The target is a response regulatory domain-containing protein from Siphonobacter.

Target sequence: MFNCLLLHRSYLTNTLLEHYIRRTGCLDLTWTGSYSSEAVQEIRSGKYDLVFVSLPEPHSLLPEPLVTTLRHCKSLILSSLYPEHLYAHYQLERLHFLTEPFPAQQFQQAIEKYIALAESGY

Starting binder sequence: SAEEKQNLETKIWIDRMSFDDAVEFAQAIVRKNKKKMGKNYEKAEKYLKEIRAKKGKNEEGLKKNIELGIQRILQGDYEGAVEALEQSKNQ

Folding the sequences together gives this model.
């Protein structure tokens, strides 16, 4: 079981990603929330193996403490309706970037790659 | 508006999903709203099972019923959501 944290921009994206995560039997989603100081504290706790962030539209800036925290995440998966290059200014080192909408199969393939990396120790 | 953006996102996601994924996603939304839906919950679950059983027959039309059902749930119109799912019988 891999502990997962989800930051979402909306009820719809939370429900979709929550559904995809929970249908993956080796993932345990134990915290969800918005782009808050509480989220920063949770990520910094070191309790989570995998962090999902559903990004806001490019013009809506993430709080700087959160961006700084996300830069240090080992396993970060990002999703957005918008192309990744519009978020380049955050300088996030992500494992995957999922351009929304994505089918369940694409999500599963991203998770299979994460599991392979985690089990290899790299 | 926020509602218009949410409806558009729902349409985009459902259009791109397979039939099976769309049904499963609708079931997830219905389950997440079970308490708020009250008596409408059981009806929605029933109609989603009936929609799943029609796999292979006018899937595009059935996905439109699913889309509208989800949109209405997200707007808090639970009776309207059940009506949208029930209208799958006309597909």
């Amino acid at each position: 079981m891999f502990n997962c944290l989800l930051l979402h921009r909306s009820y719809l994206t939370n429900t979709l990603l929550e559904h995809y995560i929970r249908r993956t039997g080796c993932l345990d989603l134990t915290w969800t929330g918005s782009y808050s100081s509480e989220a920063v504290q949770e990520i910094r706790s070191g309790k989570y193996d995998l962090v999902f962030v559903s990004l806001p539209e490019p013009h809506s800036l993430l709080p700087e403490p959160l961006v700084t925290t996300l830069r240090h995440c080992k396993s970060l998966i990002l999703s957005s309706l918008y192309p990744e290059h519009l978020y380049a200014h955050y300088q996030l080192e992500r494992l995957h970037f999922l351009t929304e909408p994505f089918p369940a199969q694409q999500f599963q393939q991203a998770i299979e790659k994460y599991i392979a990396l985690a089990e290899s120790g790299y | 508006s926020a509602e218009e953006k949410q409806n558009l996102e729902t349409k985009i996601w459902i259009d791109r999903m397979s039939f099976d994924d769309a049904v499963e996603f609708a079931q997830a939304i219905v389950r997440k709203n079970k308490k708020k839906m009250g008596k409408n919950y059981e009806k929605a679950e029933k109609y989603l099972k009936e929609i799943r059983a029609k796999k292979g027959k006018n899937e595009e039309g059935l996905k439109k019923n699913i889309e509208l059902g989800i949109q209405r749930i997200l707007q808090g119109d639970y009776e309207g959501a059940v009506e949208a799912l029930e209208q799958s019988k006309n597909q």

Every structure and outcome here is computed rather than measured, so each change in binding is a prediction.

## Round 1: Position 60

What happens with Glu60→Lys, a charge reversal in the binder's fourth helix? It ranks about the same as the starting design, our first reference. Neither side chain keeps steady contact with the target, which may be why the charge matters little. The substitution is not kept.

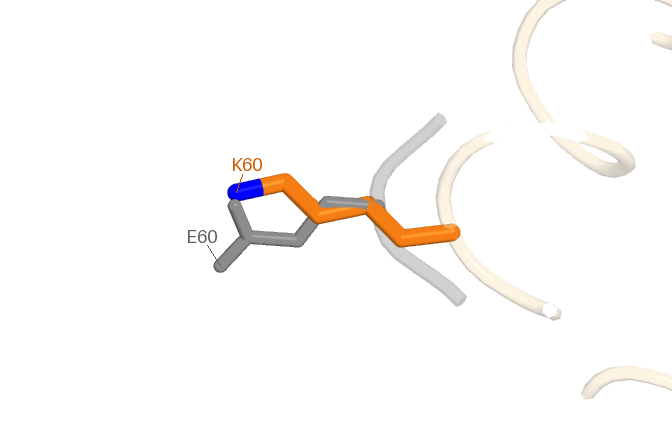
Glu60→Lys, with the old side chain in gray and the new in orange; target residues, blue in these close-ups, are too distant to appear. In every panel, a dashed line is a polar contact in that particular model; the discussion ignores those that don't recur across predictions.

## Round 2: Position 82

Does Val82→Ala, in the fifth helix, make a difference? The prediction is essentially unchanged. Valine has no lasting contact with the target, and neither does the smaller alanine. The reference stays.

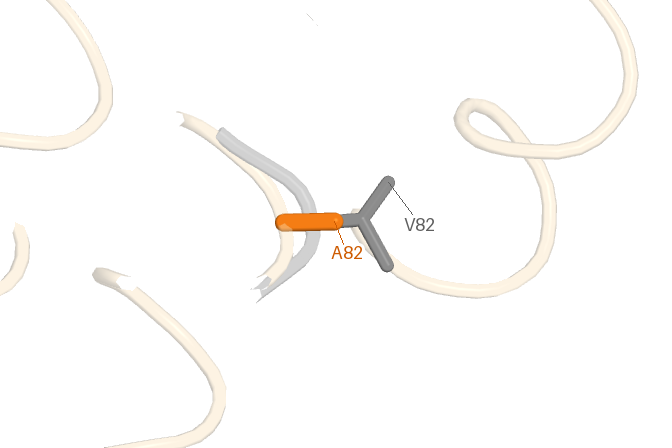
Val82→Ala, with no target residue near enough to draw.

## Round 3: Positions 13 and 25

How does the binder fare with Trp13→Val + Phe25→Leu, both aromatic rings made aliphatic? It comes out level with the reference, which stays.

In the first helix, Trp13 lies against the target's Leu16, Glu100, Pro101 and Phe102, whereas valine reaches Leu12 and Pro101. In the second, Leu25 keeps phenylalanine's contacts with target Leu12 and Leu16 but loses Thr15. Other binder residues adjust: Glu9 hydrogen-bonds to target Ser10, Arg16 to the backbone of Glu100, and Met17 meets Pro101, while Ile12 leaves Pro101 and Asp21 loses its salt bridge to Arg23. Gains may be offsetting losses.

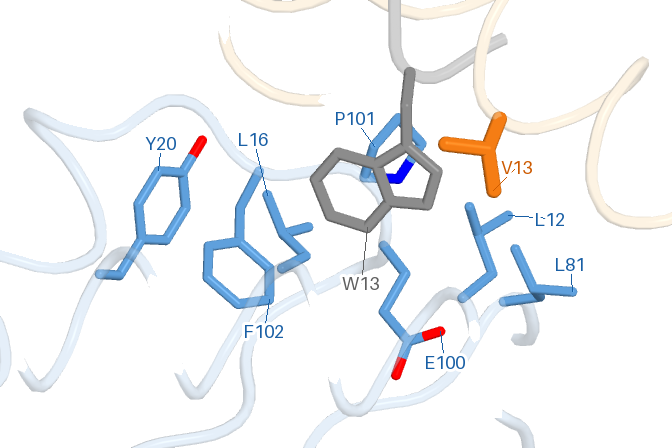
Trp13→Val beside target Leu12, Leu16, Glu100, Pro101 and Phe102.

## Round 4: Positions 9 and 74

What should we expect from Glu9→Asp + Leu74→Asn, in the first and fourth helices? The pair ranks worse and is dropped.

Glu9 forms a salt bridge with target Arg9 and rests on Leu12 and Leu81. Aspartate has the same charge but is a carbon shorter, and only grazes them. Binder Leu74 sits against target Tyr11, which polar asparagine scarcely reaches. The binder's Ile12 and Asp21 also lose their partners. Shorter reach or lost hydrophobic contact could each be responsible.

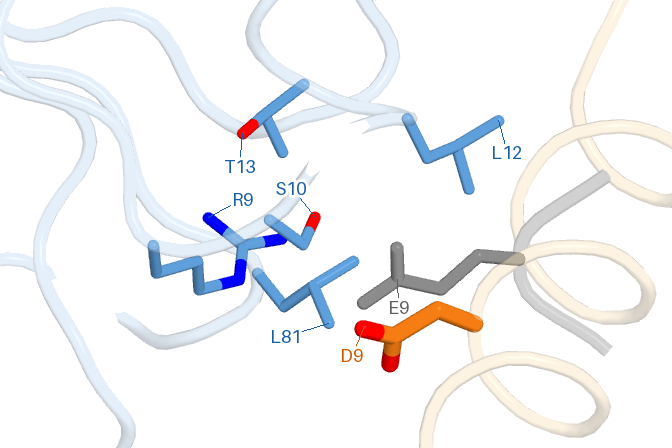
Glu9→Asp near target Arg9, Leu12 and Leu81.

## Round 5: Position 65

What does Asn65→Leu do in the fourth helix? The predicted effect is neutral, and the reference stands. Neither residue engages the target steadily. The salt bridge from binder Asp21 to target Arg23 disappears here too, so a design can lose it without falling behind.

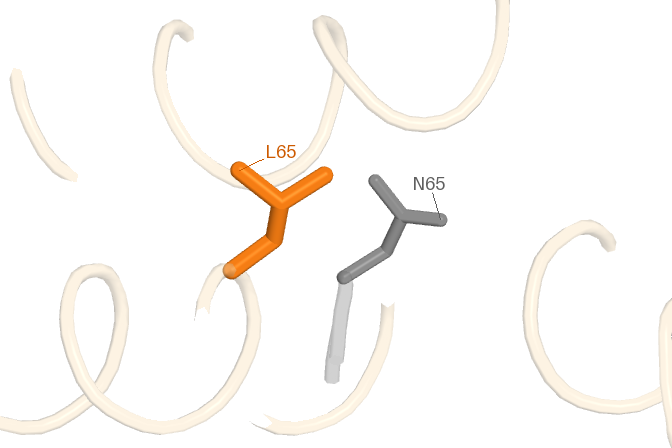
Asn65→Leu, with no target residue close enough to show.

## Round 6: Positions 5 and 32

Where does Lys5→Gly + Lys32→Glu leave the design? It comes out behind in the prediction and is set aside.

Lys32, in the second helix, lies along target Tyr11, hydrogen-bonds to Thr15 and pairs with Glu18. Glutamate gives all this up and puts a negative charge near Glu18. Lys5 only brushes target Glu57, and glycine makes no steady contact. Repulsion is a plausible cause, though glycine could also loosen the first helix.

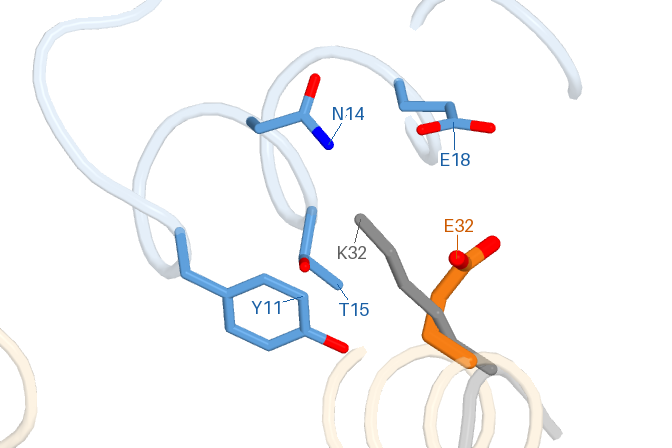
Lys32→Glu facing target Tyr11, Thr15 and Glu18.

## Round 7: Positions 17 and 42

How about Met17→Val + Glu42→Lys, in a loop and the third helix? This design ranks better and becomes the reference.

Met17 lightly touches target Leu16 and Tyr20, and valine is just as tentative with Tyr20 and Phe102. Position 42 has no steady contact either way. Nearby, binder Arg16 gains contact with target Phe102 and Pro103, Glu24 trades its salt bridge to Arg23 for a hydrogen bond to His19, and Ala28 leaves His19. The binder may be settling differently, but neither substitution can be credited alone.

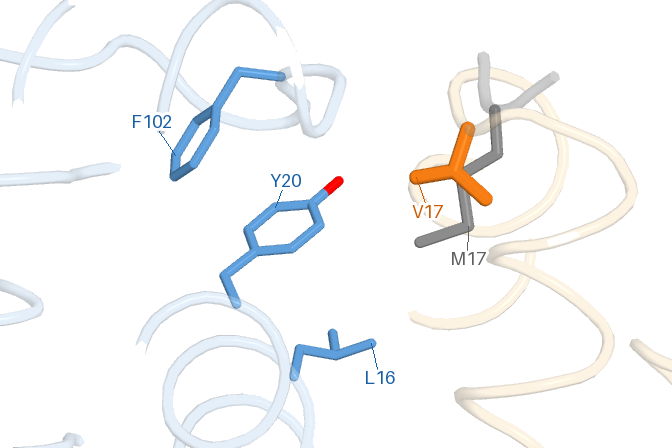
Met17→Val near target Leu16, Tyr20 and Phe102.

## Round 8: Positions 13 and 60

What follows from Trp13→Phe + Glu60→Lys? The predicted effect is strongly negative, so neither is kept.

In this reference, Trp13 touches target Leu16, Tyr20, Glu100, Pro101 and Phe102. Phenylalanine picks up Thr13 but loses Tyr20 and Phe102, and binder Arg16 comes away from Phe102 and Pro103. New polar contacts, including one from binder Asp21 to the backbone of target Ala104, apparently fail to compensate. Lys60 again stays clear of the target.

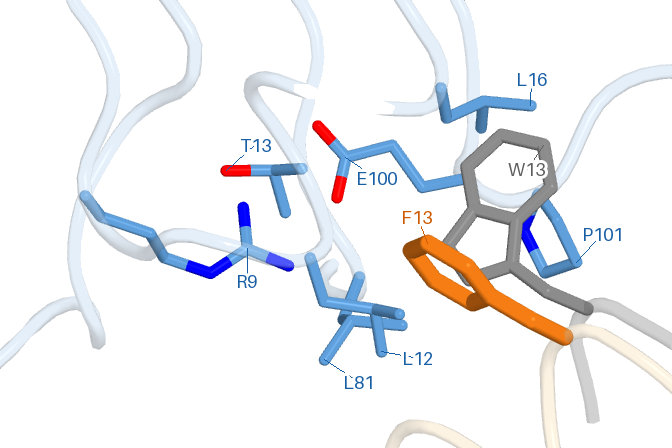
Trp13→Phe among target Thr13, Leu16, Glu100 and Pro101.

## Round 9: Position 13

And Trp13→Phe by itself? It also ranks far worse and is discarded, so this substitution is enough to account for the previous drop.

The ring now touches target Leu12 and Thr13, again losing Tyr20 and Phe102, while binder Arg16 loses Phe102 and Pro103. Tryptophan may help seat the first helix against this loop. Size alone is no explanation, since the smaller valine was tolerated in round 3, albeit alongside Leu25 and in an earlier reference.

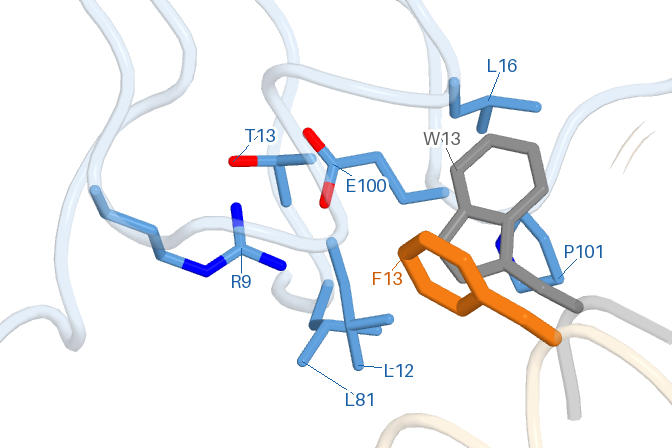
Trp13→Phe alone, with target Leu12, Thr13, Leu16, Glu100 and Pro101.

## Round 10: Position 82

Does Val82→Ala behave differently in the current reference? The ranking again hardly moves. Both side chains still lack steady target contact, and valine stays.

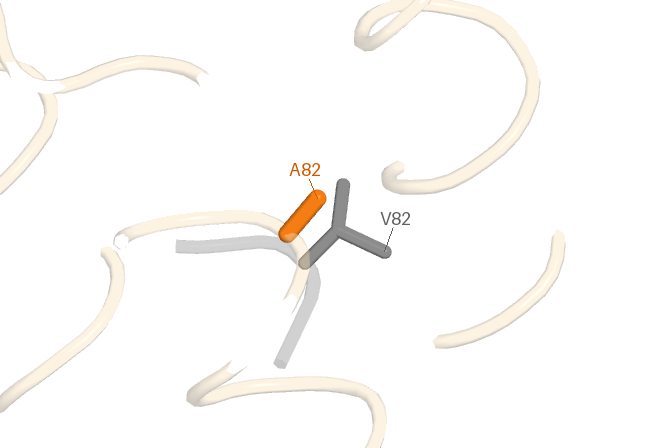
Val82→Ala, again with no target residue within drawing range.

## Round 11: Position 21

What is the effect of Asp21→Ser, in the second helix? The design comes out behind, leaving the reference in place.

Aspartate pairs with target Arg23, while uncharged serine merely skims Tyr20 and Ala104. Binder Glu24 takes over the Arg23 bridge and Ala28 returns to His19, but Ile12 loses target Pro101 and Arg16 loses Phe102 and Pro103. Since the Asp21 bridge was dispensable earlier, this wider loosening may matter as much as the charge.

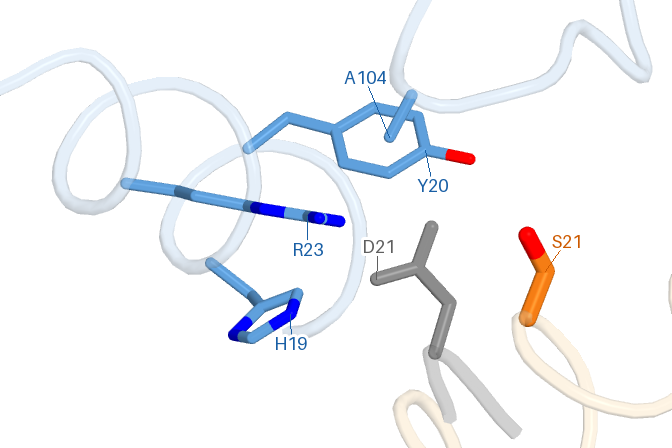
Asp21→Ser near target Tyr20, Arg23 and Ala104.

## Round 12: Position 25

How does Phe25→Val rank? It comes out ahead and is carried forward as the reference.

Phenylalanine contacts target Leu16, His19 and Tyr20, and valine keeps Leu16 and His19. Binder Asp21 now rests against His19 and hydrogen-bonds to it, replacing the bond from Glu24. Binder Glu9 gains a hydrogen bond to target Ser10, while Leu74 loses target Leu12. A compact hydrophobic side chain may let the helices fit together better, and the tolerance of leucine in round 3 agrees that no ring is needed.

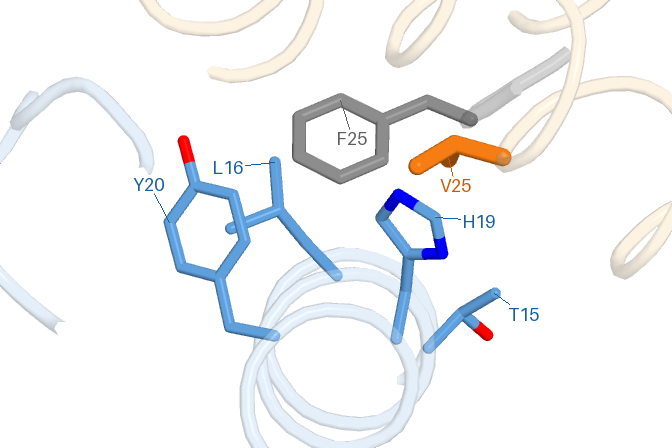
Phe25→Val against target Leu16, His19 and Tyr20.

## Round 13: Positions 16 and 29

What comes of Arg16→Ser + Ile29→Arg? The pair ranks far worse and is not adopted.

Binder Arg16 stretches across target Pro101, Phe102 and Pro103, but serine reaches only Pro101. Ile29, in the second helix, covers target Tyr11 and Thr15; arginine touches and hydrogen-bonds to Thr15 but loses Tyr11. Binder Lys32 also slips off Tyr11, and Val25 off His19. Both sites lose packing, so either could drive the decline.

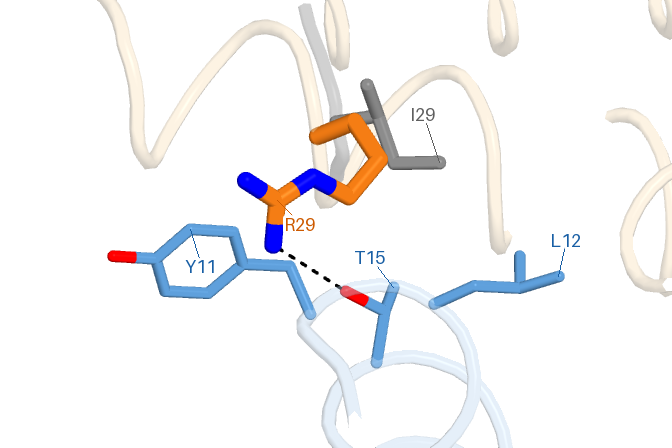
Ile29→Arg beside target Tyr11, Leu12 and Thr15.

## Round 14: Positions 12 and 29

Does swapping isomers, Ile12→Leu + Ile29→Leu, matter? The predicted effect is positive, and both enter the reference.

Binder Leu12 touches target Pro101 more lightly than isoleucine did, and Leu29 keeps Tyr11 and Thr15. Binder Glu9 exchanges its hydrogen bond to target Ser10 for contact with Leu81. These contacts do not explain the gain. Leucine generally suits helices better than isoleucine, which might contribute.

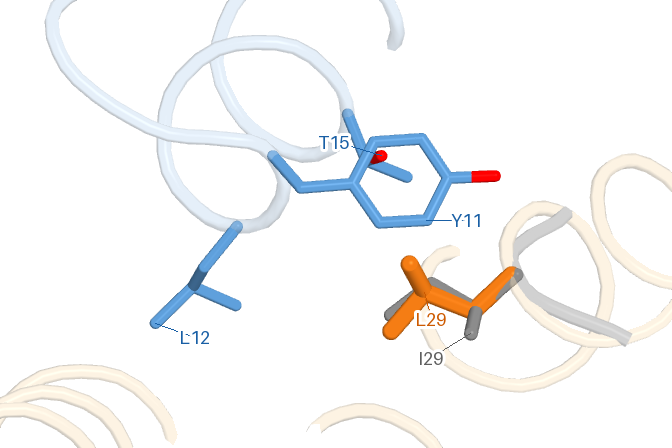
Ile29→Leu beside target Tyr11, Leu12 and Thr15.

## Round 15: Position 21

What happens on reversing a charge with Asp21→Lys? The design falls far behind in the prediction, and aspartate stays.

Asp21 nestles against target His19, hydrogen-bonds to it and pairs with Arg23. With lysine, the binder's placement is too uncertain to read contacts from. Repulsion from Arg23 is a reasonable inference, consistent with the milder setback from neutral serine.

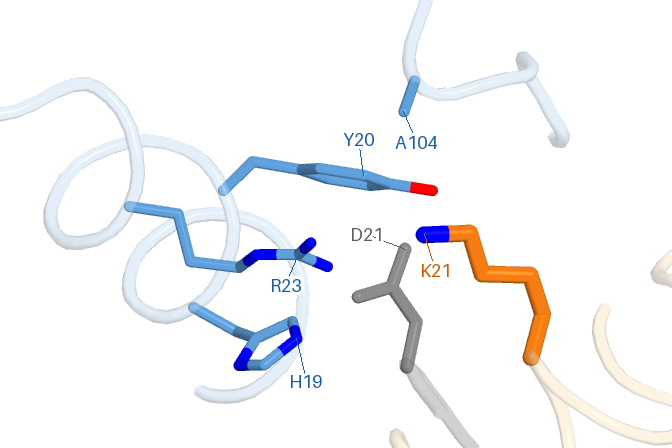
Asp21→Lys with target His19, Tyr20, Arg23 and Ala104.

## Round 16: Positions 24 and 32

How does Glu24→Arg + Lys32→Gln compare with the reference? It ranks far worse and is left out.

Arg24 touches target His19 as glutamate did. Gln32 contacts and hydrogen-bonds to target Tyr11, but loses lysine's links to Thr15 and Glu18. Binder Asp21 and Val25 also lose their packing against His19, and Glu9 against target Leu12. As in round 6, removing Lys32 accompanies a decline, though added positive charge near target Arg23 could also be responsible.

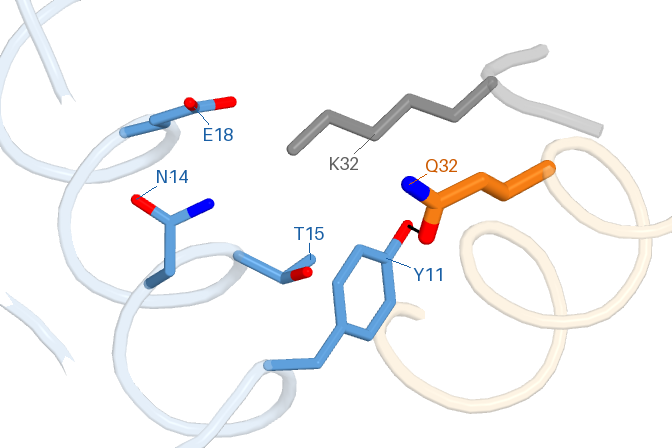
Lys32→Gln facing target Tyr11, Thr15 and Glu18.

## What the target wants

The best design is the reference from round 14, which carries Ile12→Leu + Met17→Val + Phe25→Val + Ile29→Leu + Glu42→Lys. It ranks far better than the start, and its interface is predicted with confidence.

Final binder sequence: SAEEKQNLETKLWIDRVSFDDAVEVAQALVRKNKKKMGKNYKKAEKYLKEIRAKKGKNEEGLKKNIELGIQRILQGDYEGAVEALEQSKNQ

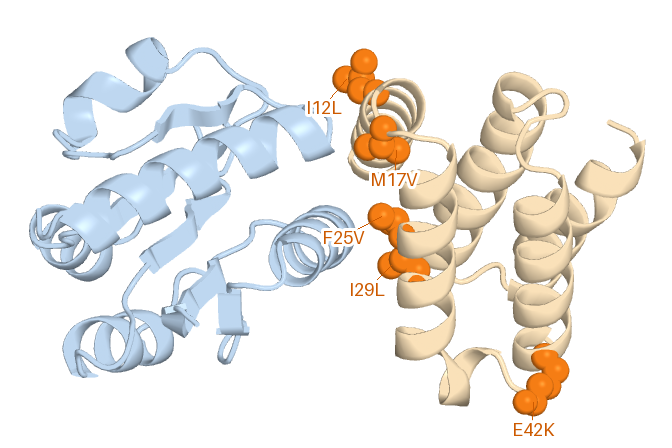
The final complex, with the target in pale blue, the binder in pale orange and the side chains that differ from the start as orange spheres.

The predictions favor a binder whose first two helices carry the interface. In the first, they favor tryptophan at 13 against target Leu16 and the Glu100 to Phe102 loop, with a long arginine at 16 lying across Pro101 to Pro103. In the second, they favor compact valine at 25 against target Leu16 and His19, and a hydrophobic residue such as leucine at 29 against Tyr11 and Thr15. Binder Asn33 and Leu74 complete the setting around Tyr11.

Complementary charges surround this packing: binder Asp21 with target Arg23, Glu9 with Arg9, Lys32 with Glu18 and Lys5 with Glu57. The evidence is firmest for Asp21, Trp13 and Val25, whose positions were each tested alone.

The predictions most clearly disfavor phenylalanine at 13 and lysine or serine at 21. Paired substitutions also argue against shortening 9 or 16, removing the positive charge at 32, placing arginine at 24 or 29, or making 74 polar. The substitutions tried at 60, 65 and 82, away from the target, offer no predicted gain.